Designing a minibinder against a YceI-like protein

Our target is a YceI-like domain-containing protein from Flavobacteriaceae.

Target sequence: MKSTWLATYENVEIKVMNSWFHGEKMLVNGEVQDERFGAFSSNLTGHLIDSKGERKNIKANLGGSFSIHCNIFVDDKKMEVNKI

Starting binder: SKEIRAINKQKKIAKKVLKTAKKYKEEMFIELAEDYLKYLNEWKSLLKLEKKYPKNKKILKLARKYRKAFPDNVKLFKKGKRLLKKIVKKKKQ

Here is the predicted structure of the unmutated complex.
Amino acid sequence: MKSTWLATYENVEIKVMNSWFHGEKMLVNGEVQDERFGAFSSNLTGHLIDSKGERKNIKANLGGSFSIHCNIFVDDKKMEVNKI
Amino acid sequence: SKEIRAINKQKKIAKKVLKTAKKYKEEMFIELAEDYLKYLNEWKSLLKLEKKYPKNKKILKLARKYRKAFPDNVKLFKKGKRLLKKIVKKKKQ
């Protein structure tokens, strides 16, 4: 199974994808910025450039086994995440 | 080889689980088994490439990732198989 989570920060799309046997990816505006291979929990990191031209750090935490959860943070602010 | 035989054994198990999941319309387990089969097929193909090109660093690096993941992936799928068995048994009651 593939699970996909979306968050948006100022028109920047943050997409996290997970499969049970093919690992996890974080895409920022469609470009892969981090990936892990393996089962179980992961932490993904990335970055974006905001509307003021400032760099902000992205963190995604994934955990669980069959029911995977995902939290996304931009500079430690927890984002609203939509699972699709 | 021992690794290919282990992969083939897991593929047989996964195909049986897939058939059962389809029979009982258990969508999560269909997807679990299909994803597992995809990994196993990729790993089998990669093992053949590793043997054919034993000095190719890109192949060796990718093979190391797949080899390292294999034991945990077997454990995760076994857990999924046990859960599907419980669901099927409950539906037969």

Every structure and outcome here comes from computer prediction, and nothing has been measured in an assay.

1. We begin with Y39→Q, in the binder's second helix, where the tyrosine rests against target F21 and F37. The predicted binding outcome, with the starting design as the point of comparison, is a wash. Glutamine keeps F21 and trades F37 for target H22, perhaps an even exchange. The starting design remains the running best.

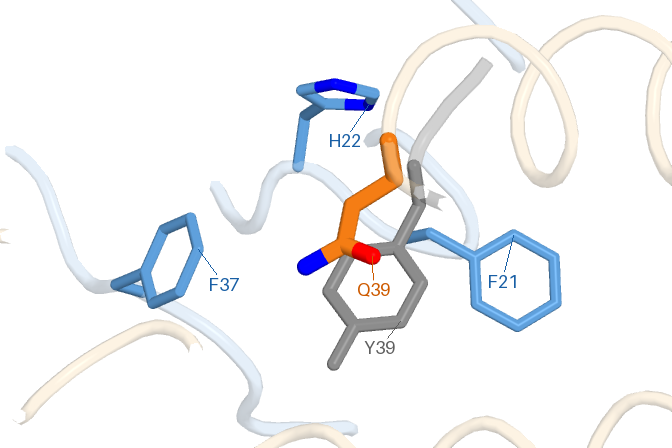
Y39→Q beside target F21, H22 and F37, with the old side chain gray, the new one orange and target residues blue. The close-ups each come from a single predicted structure, whose polar contacts are dashed; the text follows the consensus of the predictions, so the two can differ.

2. Next is E50→K + K79→M + K86→R. Only K79, in the third helix, has a steady contact, with target F66. This variant is predicted to grip the target more firmly, and becomes the running best. M79 lies against target F40, as does binder K75, while binder N73 gains a hydrogen bond to the backbone of target A39. Methionine plausibly suits these aromatic surroundings, though we cannot separate the three mutations.

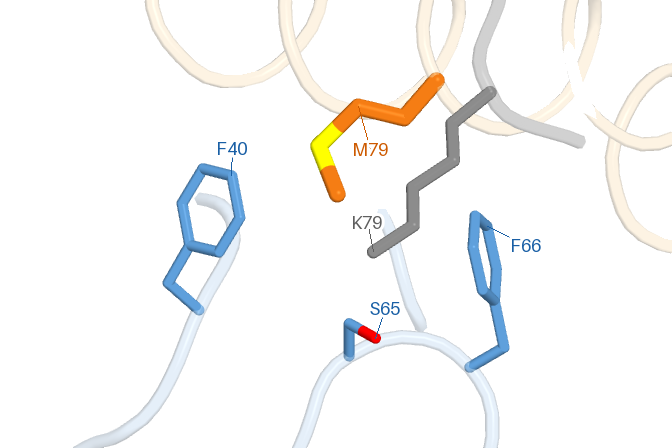
K79→M with target F40, S65 and F66.

3. Now take K65→L + A69→L. Both original residues touch target F37, and K65 also forms a salt bridge with target E35. Here, predicted binding gets worse. Both leucines reach F37, but the salt bridge goes, binder Y39 and Y66 lose that ring, and binder N73 loses its bond to target A39. Extra bulk may be displacing the neighbors.

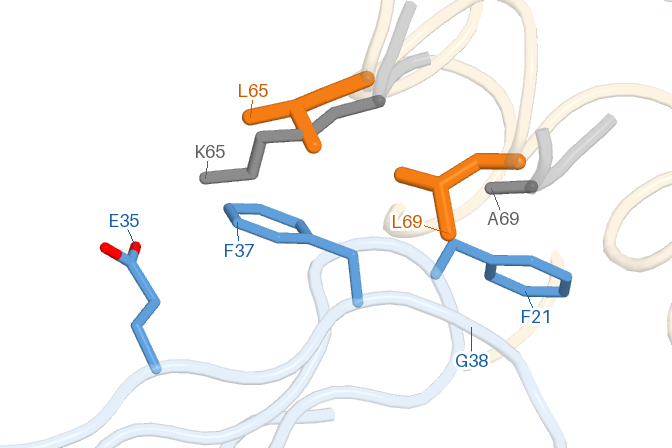
K65→L + A69→L with target F21, E35, F37 and G38.

4. Y36→F removes the hydroxyl from a second-helix ring that touches target F21. The computed outcome against the running best is a gain, and we carry it forward. The ring contact persists, although binder D35 loses hydrogen bonds to target H22 and the F21 backbone. The contacts don't explain the gain, but a hydroxyl may be costly to bury here.

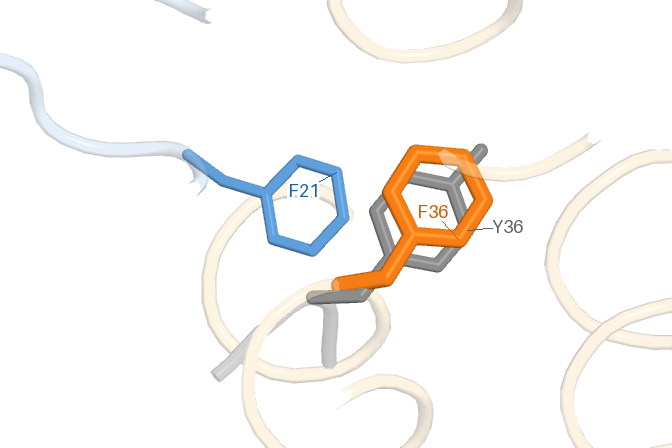
Y36→F next to target F21.

5. In E42→F + K65→Q + L76→I, E42 starts out hydrogen-bonded to target H22, K65 touches F37, and L76 nestles among target W20, F21, A39, F40, S65 and F66. The resulting binder is expected to grip far less firmly than the running best. No reliable binding arrangement emerges. Isoleucine's branching near the backbone may fit poorly, but the other mutations could also be responsible.

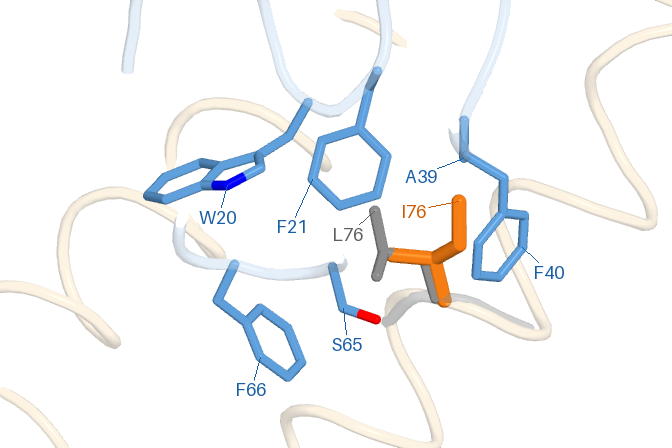
L76→I, laid onto the earlier design's pose, with target W20, F21, A39, F40, S65 and F66.

6. Consider K38→D + D72→E, where the lysine leans on target H22 and the aspartate on target F40. With this pair, modelled binding gets worse. D38 only grazes H22, while E72 keeps F40 and adds a hydrogen bond to the target's A39 backbone. Binder D35 also regains its bond to H22. The contacts offer no clear explanation, and added hydrogen bonds evidently guarantee nothing.

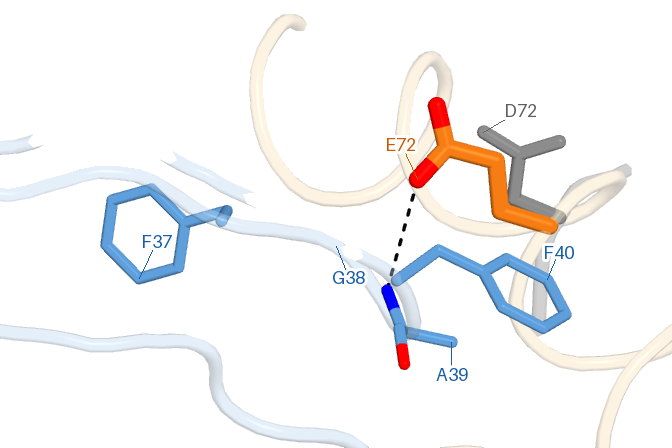
D72→E with target F37, G38, A39 and F40.

7. G80→V puts a side chain on a third-helix glycine that just brushes target F66. The predicted outcome, relative to the running best, is a large loss. The binder cannot be placed with confidence. Presumably glycine leaves room, for F66 or the binder's own packing, that valine takes away.

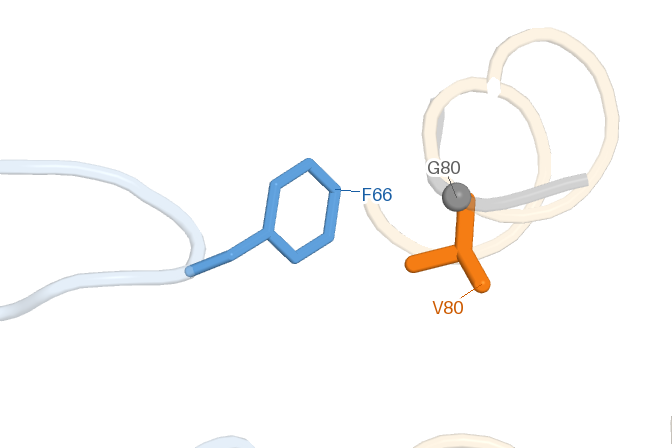
G80→V, laid onto the earlier design's pose, beside target F66.

8. With K38→V + K65→M, we replace lysines touching target H22 and F37, respectively. This yields a binder predicted to hold the target more firmly, and it becomes the running best. V38 hardly reaches H22, M65 stays against F37, and binder E31 picks up target M1. A flexible, nonpolar methionine may suit that ring, but the credit belongs to the pair.

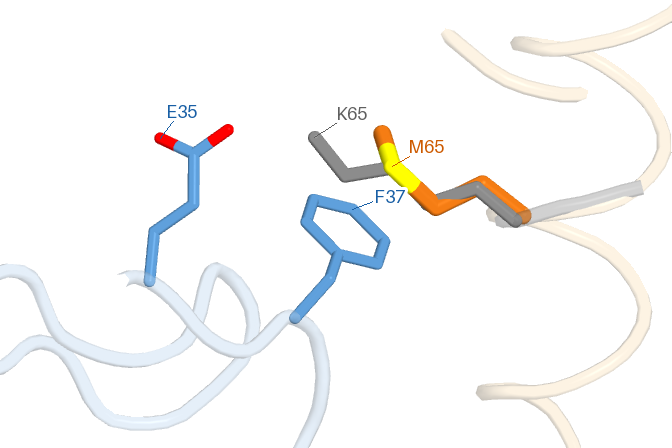
K65→M near target E35 and F37.

9. We turn to Y66→K + D72→P + L76→A. Binder Y66 meets target F37, D72 meets F40, and L76 fills the cluster around target F21. When it comes to this variant, computed binding gets much worse. There is no trustworthy complex to inspect. Alanine probably leaves a cavity, proline may disrupt the third helix, and lysine gives up an aromatic contact.

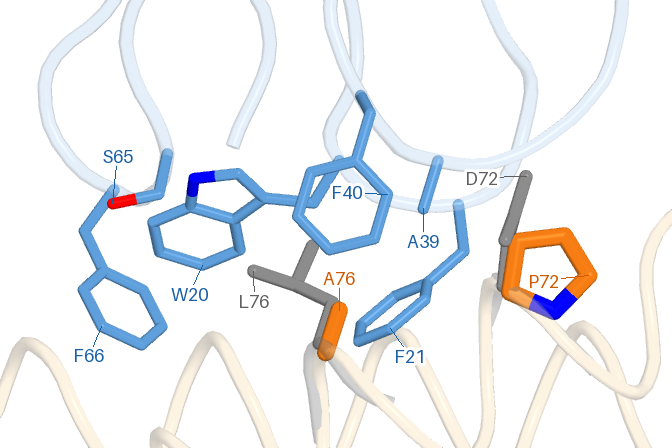
L76→A + D72→P, laid onto the earlier design's pose, with target W20, F21, A39, F40, S65 and F66.

10. Next comes E31→R + A69→I + M79→H. E31 touches target M1 and W20 and hydrogen-bonds to the M1 backbone, A69 touches F37, and M79 spans F40 and F66. Against the running best, the modelled outcome is a heavy loss. R31 lacks the hydrogen bond, and H79 loses F40. Binder Y39 and Y66 again lose target F37, as in variant 3, suggesting that position 69 has little spare room.

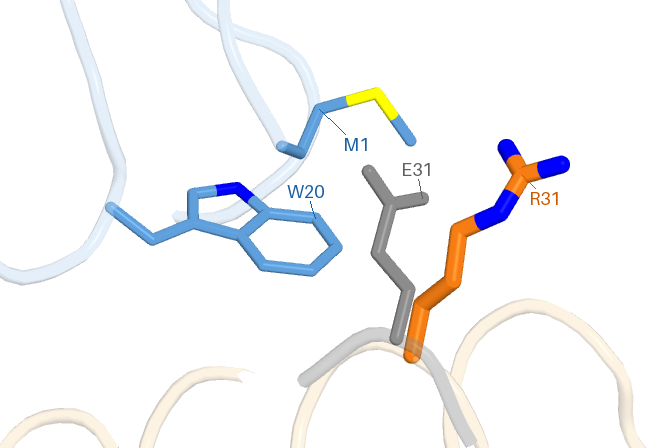
E31→R with target M1 and W20.

11. In Y66→D + N73→F + L76→M, we alter the tyrosine beside target F37, the leucine in the aromatic cluster, and an asparagine that hydrogen-bonds to the backbone of target F21 and A39. The predicted grip is far weaker than that of the running best. No dependable docking is found. Phenylalanine cannot make those hydrogen bonds, which may matter, though no mutation is isolated.

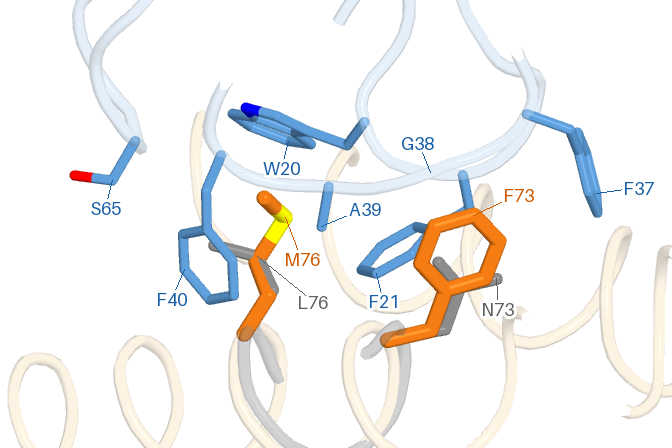
N73→F + L76→M with target W20, F21, F37, G38, A39, F40 and S65.

12. Now for M28→E + F36→A + M79→Q. M28 lies against target W20 and F66, F36 against F21, and M79 against F40 and F66. Expected binding falls sharply. E28 and A36 keep their partners, but Q79 loses F40 and only skims target S65 and F66, and binder E31 leaves target M1 and W20. The likely cost is less nonpolar surface covering the target's rings.

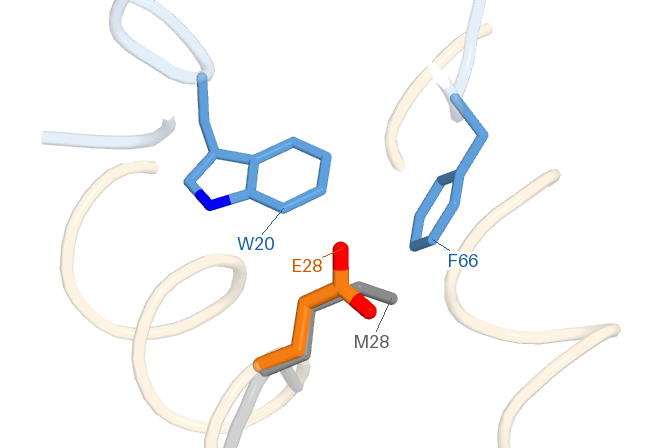
M28→E with target W20 and F66, the old binder laid onto the new pose.

13. M28→I + F36→V + N73→D revisits the binder's contacts with target W20 and F66, its ring beside F21, and its backbone-bonding asparagine. The computed outcome, compared with the running best, is a large loss. I28 loses F66, and V36 offers F21 a smaller surface. D73 keeps the bond to target A39 but loses the one to F21, plausibly because aspartate lacks asparagine's hydrogen-bond donor.

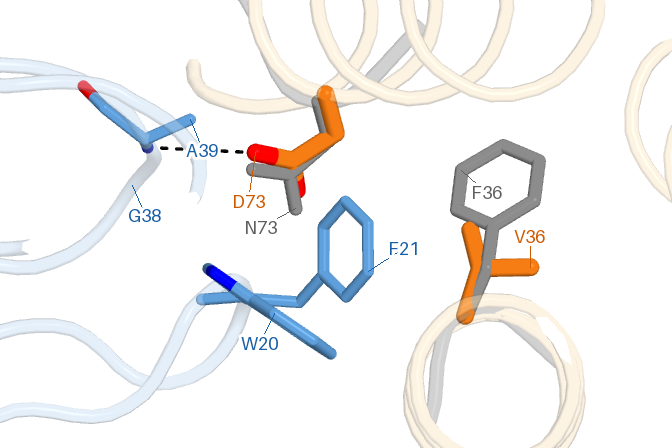
N73→D + F36→V with target W20, F21, G38 and A39.

14. Y66→F + L76→M changes the ring touching target F37 and the leucine amid W20, F21, F40 and F66. This binder is predicted to grip less firmly than the running best. The new phenylalanine still meets F37, and methionine keeps the leucine's partners except target S65. With so little changed, the cause is unclear, and could be leucine's shape or the missing hydroxyl.

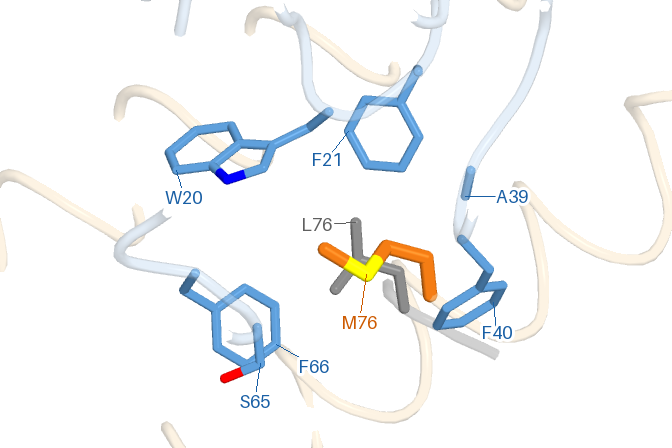
L76→M with target W20, F21, A39, F40, S65 and F66.

15. L32→Y replaces a second-helix leucine seated among target W20, F21 and F66. Here, modelled binding gets much worse. Tyrosine touches the same rings, but binder E31 and D35 lose contacts with target M1. A larger side chain probably shifts the helix against the target.

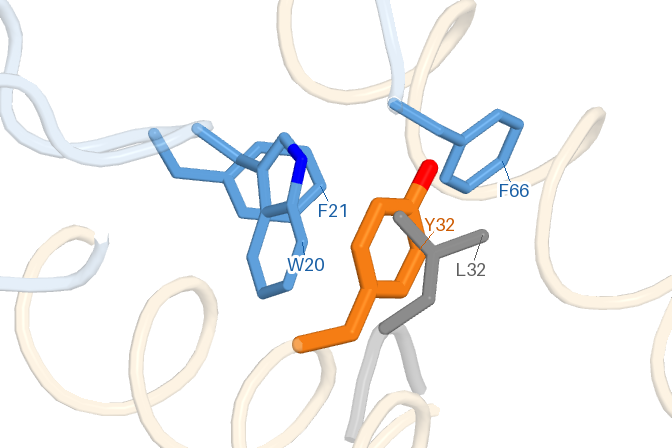
L32→Y among target W20, F21 and F66.

16. Take F36→Y + D72→L + N73→V. F36 touches target F21, D72 touches F40, and N73 bonds to the F21 and A39 backbone. The predicted outcome against the running best is a steep loss. No convincing complex forms. Restoring the hydroxyl reverses an earlier gain, and valine cannot replace asparagine's hydrogen bonds, so both may contribute.

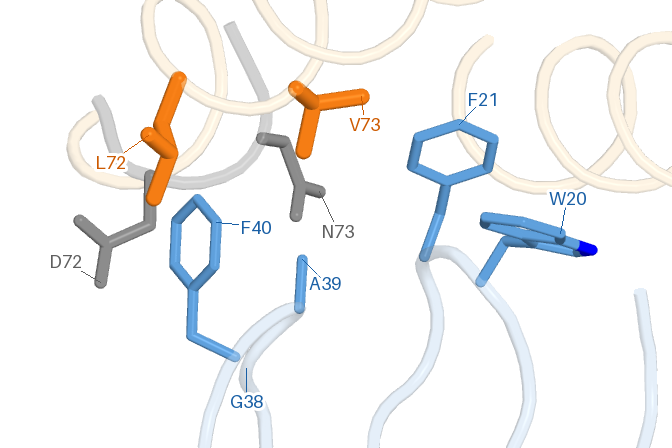
N73→V + D72→L, laid onto no other structure than its own, with target W20, F21, G38, A39 and F40.

17. L32→W returns to the leucine among target W20, F21 and F66. It yields a binder expected to grip far less firmly than the running best. Tryptophan keeps those partners, and binder D35 trades its hydrogen bond to target M1 for bonds to F21 and H22, but binder L76 loses target F66. As with tyrosine, crowding seems likely.

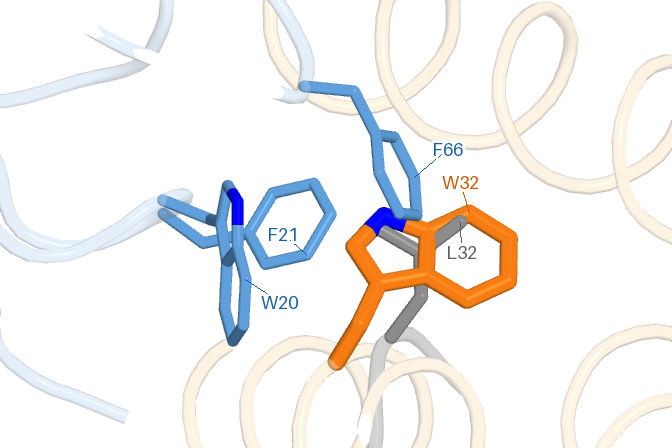
L32→W among target W20, F21 and F66.

The overall best is variant 8, carrying Y36→F + K38→V + E50→K + K65→M + K79→M + K86→R. Its interface is confidently modelled, and it is predicted to bind far better than the starting design.

Final binder: SKEIRAINKQKKIAKKVLKTAKKYKEEMFIELAEDFLVYLNEWKSLLKLKKKYPKNKKILKLARMYRKAFPDNVKLFKMGKRLLKRIVKKKKQ

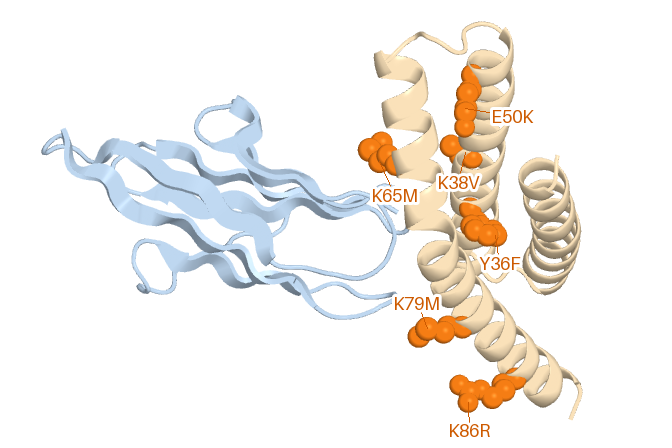
The final complex, with the target pale blue, the binder pale orange and side chains that differ from the start as orange spheres.

So what does this target want? The predictions favor two helices offering closely fitted nonpolar side chains to its loop residues W20, F21, F37, F40 and F66. On the binder, that means leucine at 32 and 76, phenylalanine at 36, and methionine at 28, 65 and 79, with Y66 and a small A69 beside target F37 and glycine at 80. Position 39 accepts tyrosine or glutamine.

The favored design also has polar anchors: binder N73 bonds to the backbone of target F21 and A39, binder E31 and D35 to that of target M1, and binder E42 to target H22.

The clearest things to avoid are large aromatics at 32 and valine at 80, each tested alone. Combined mutations also argue, less directly, against enlarging A69, shrinking F36, making M28 or M79 polar, and replacing N73 or L76.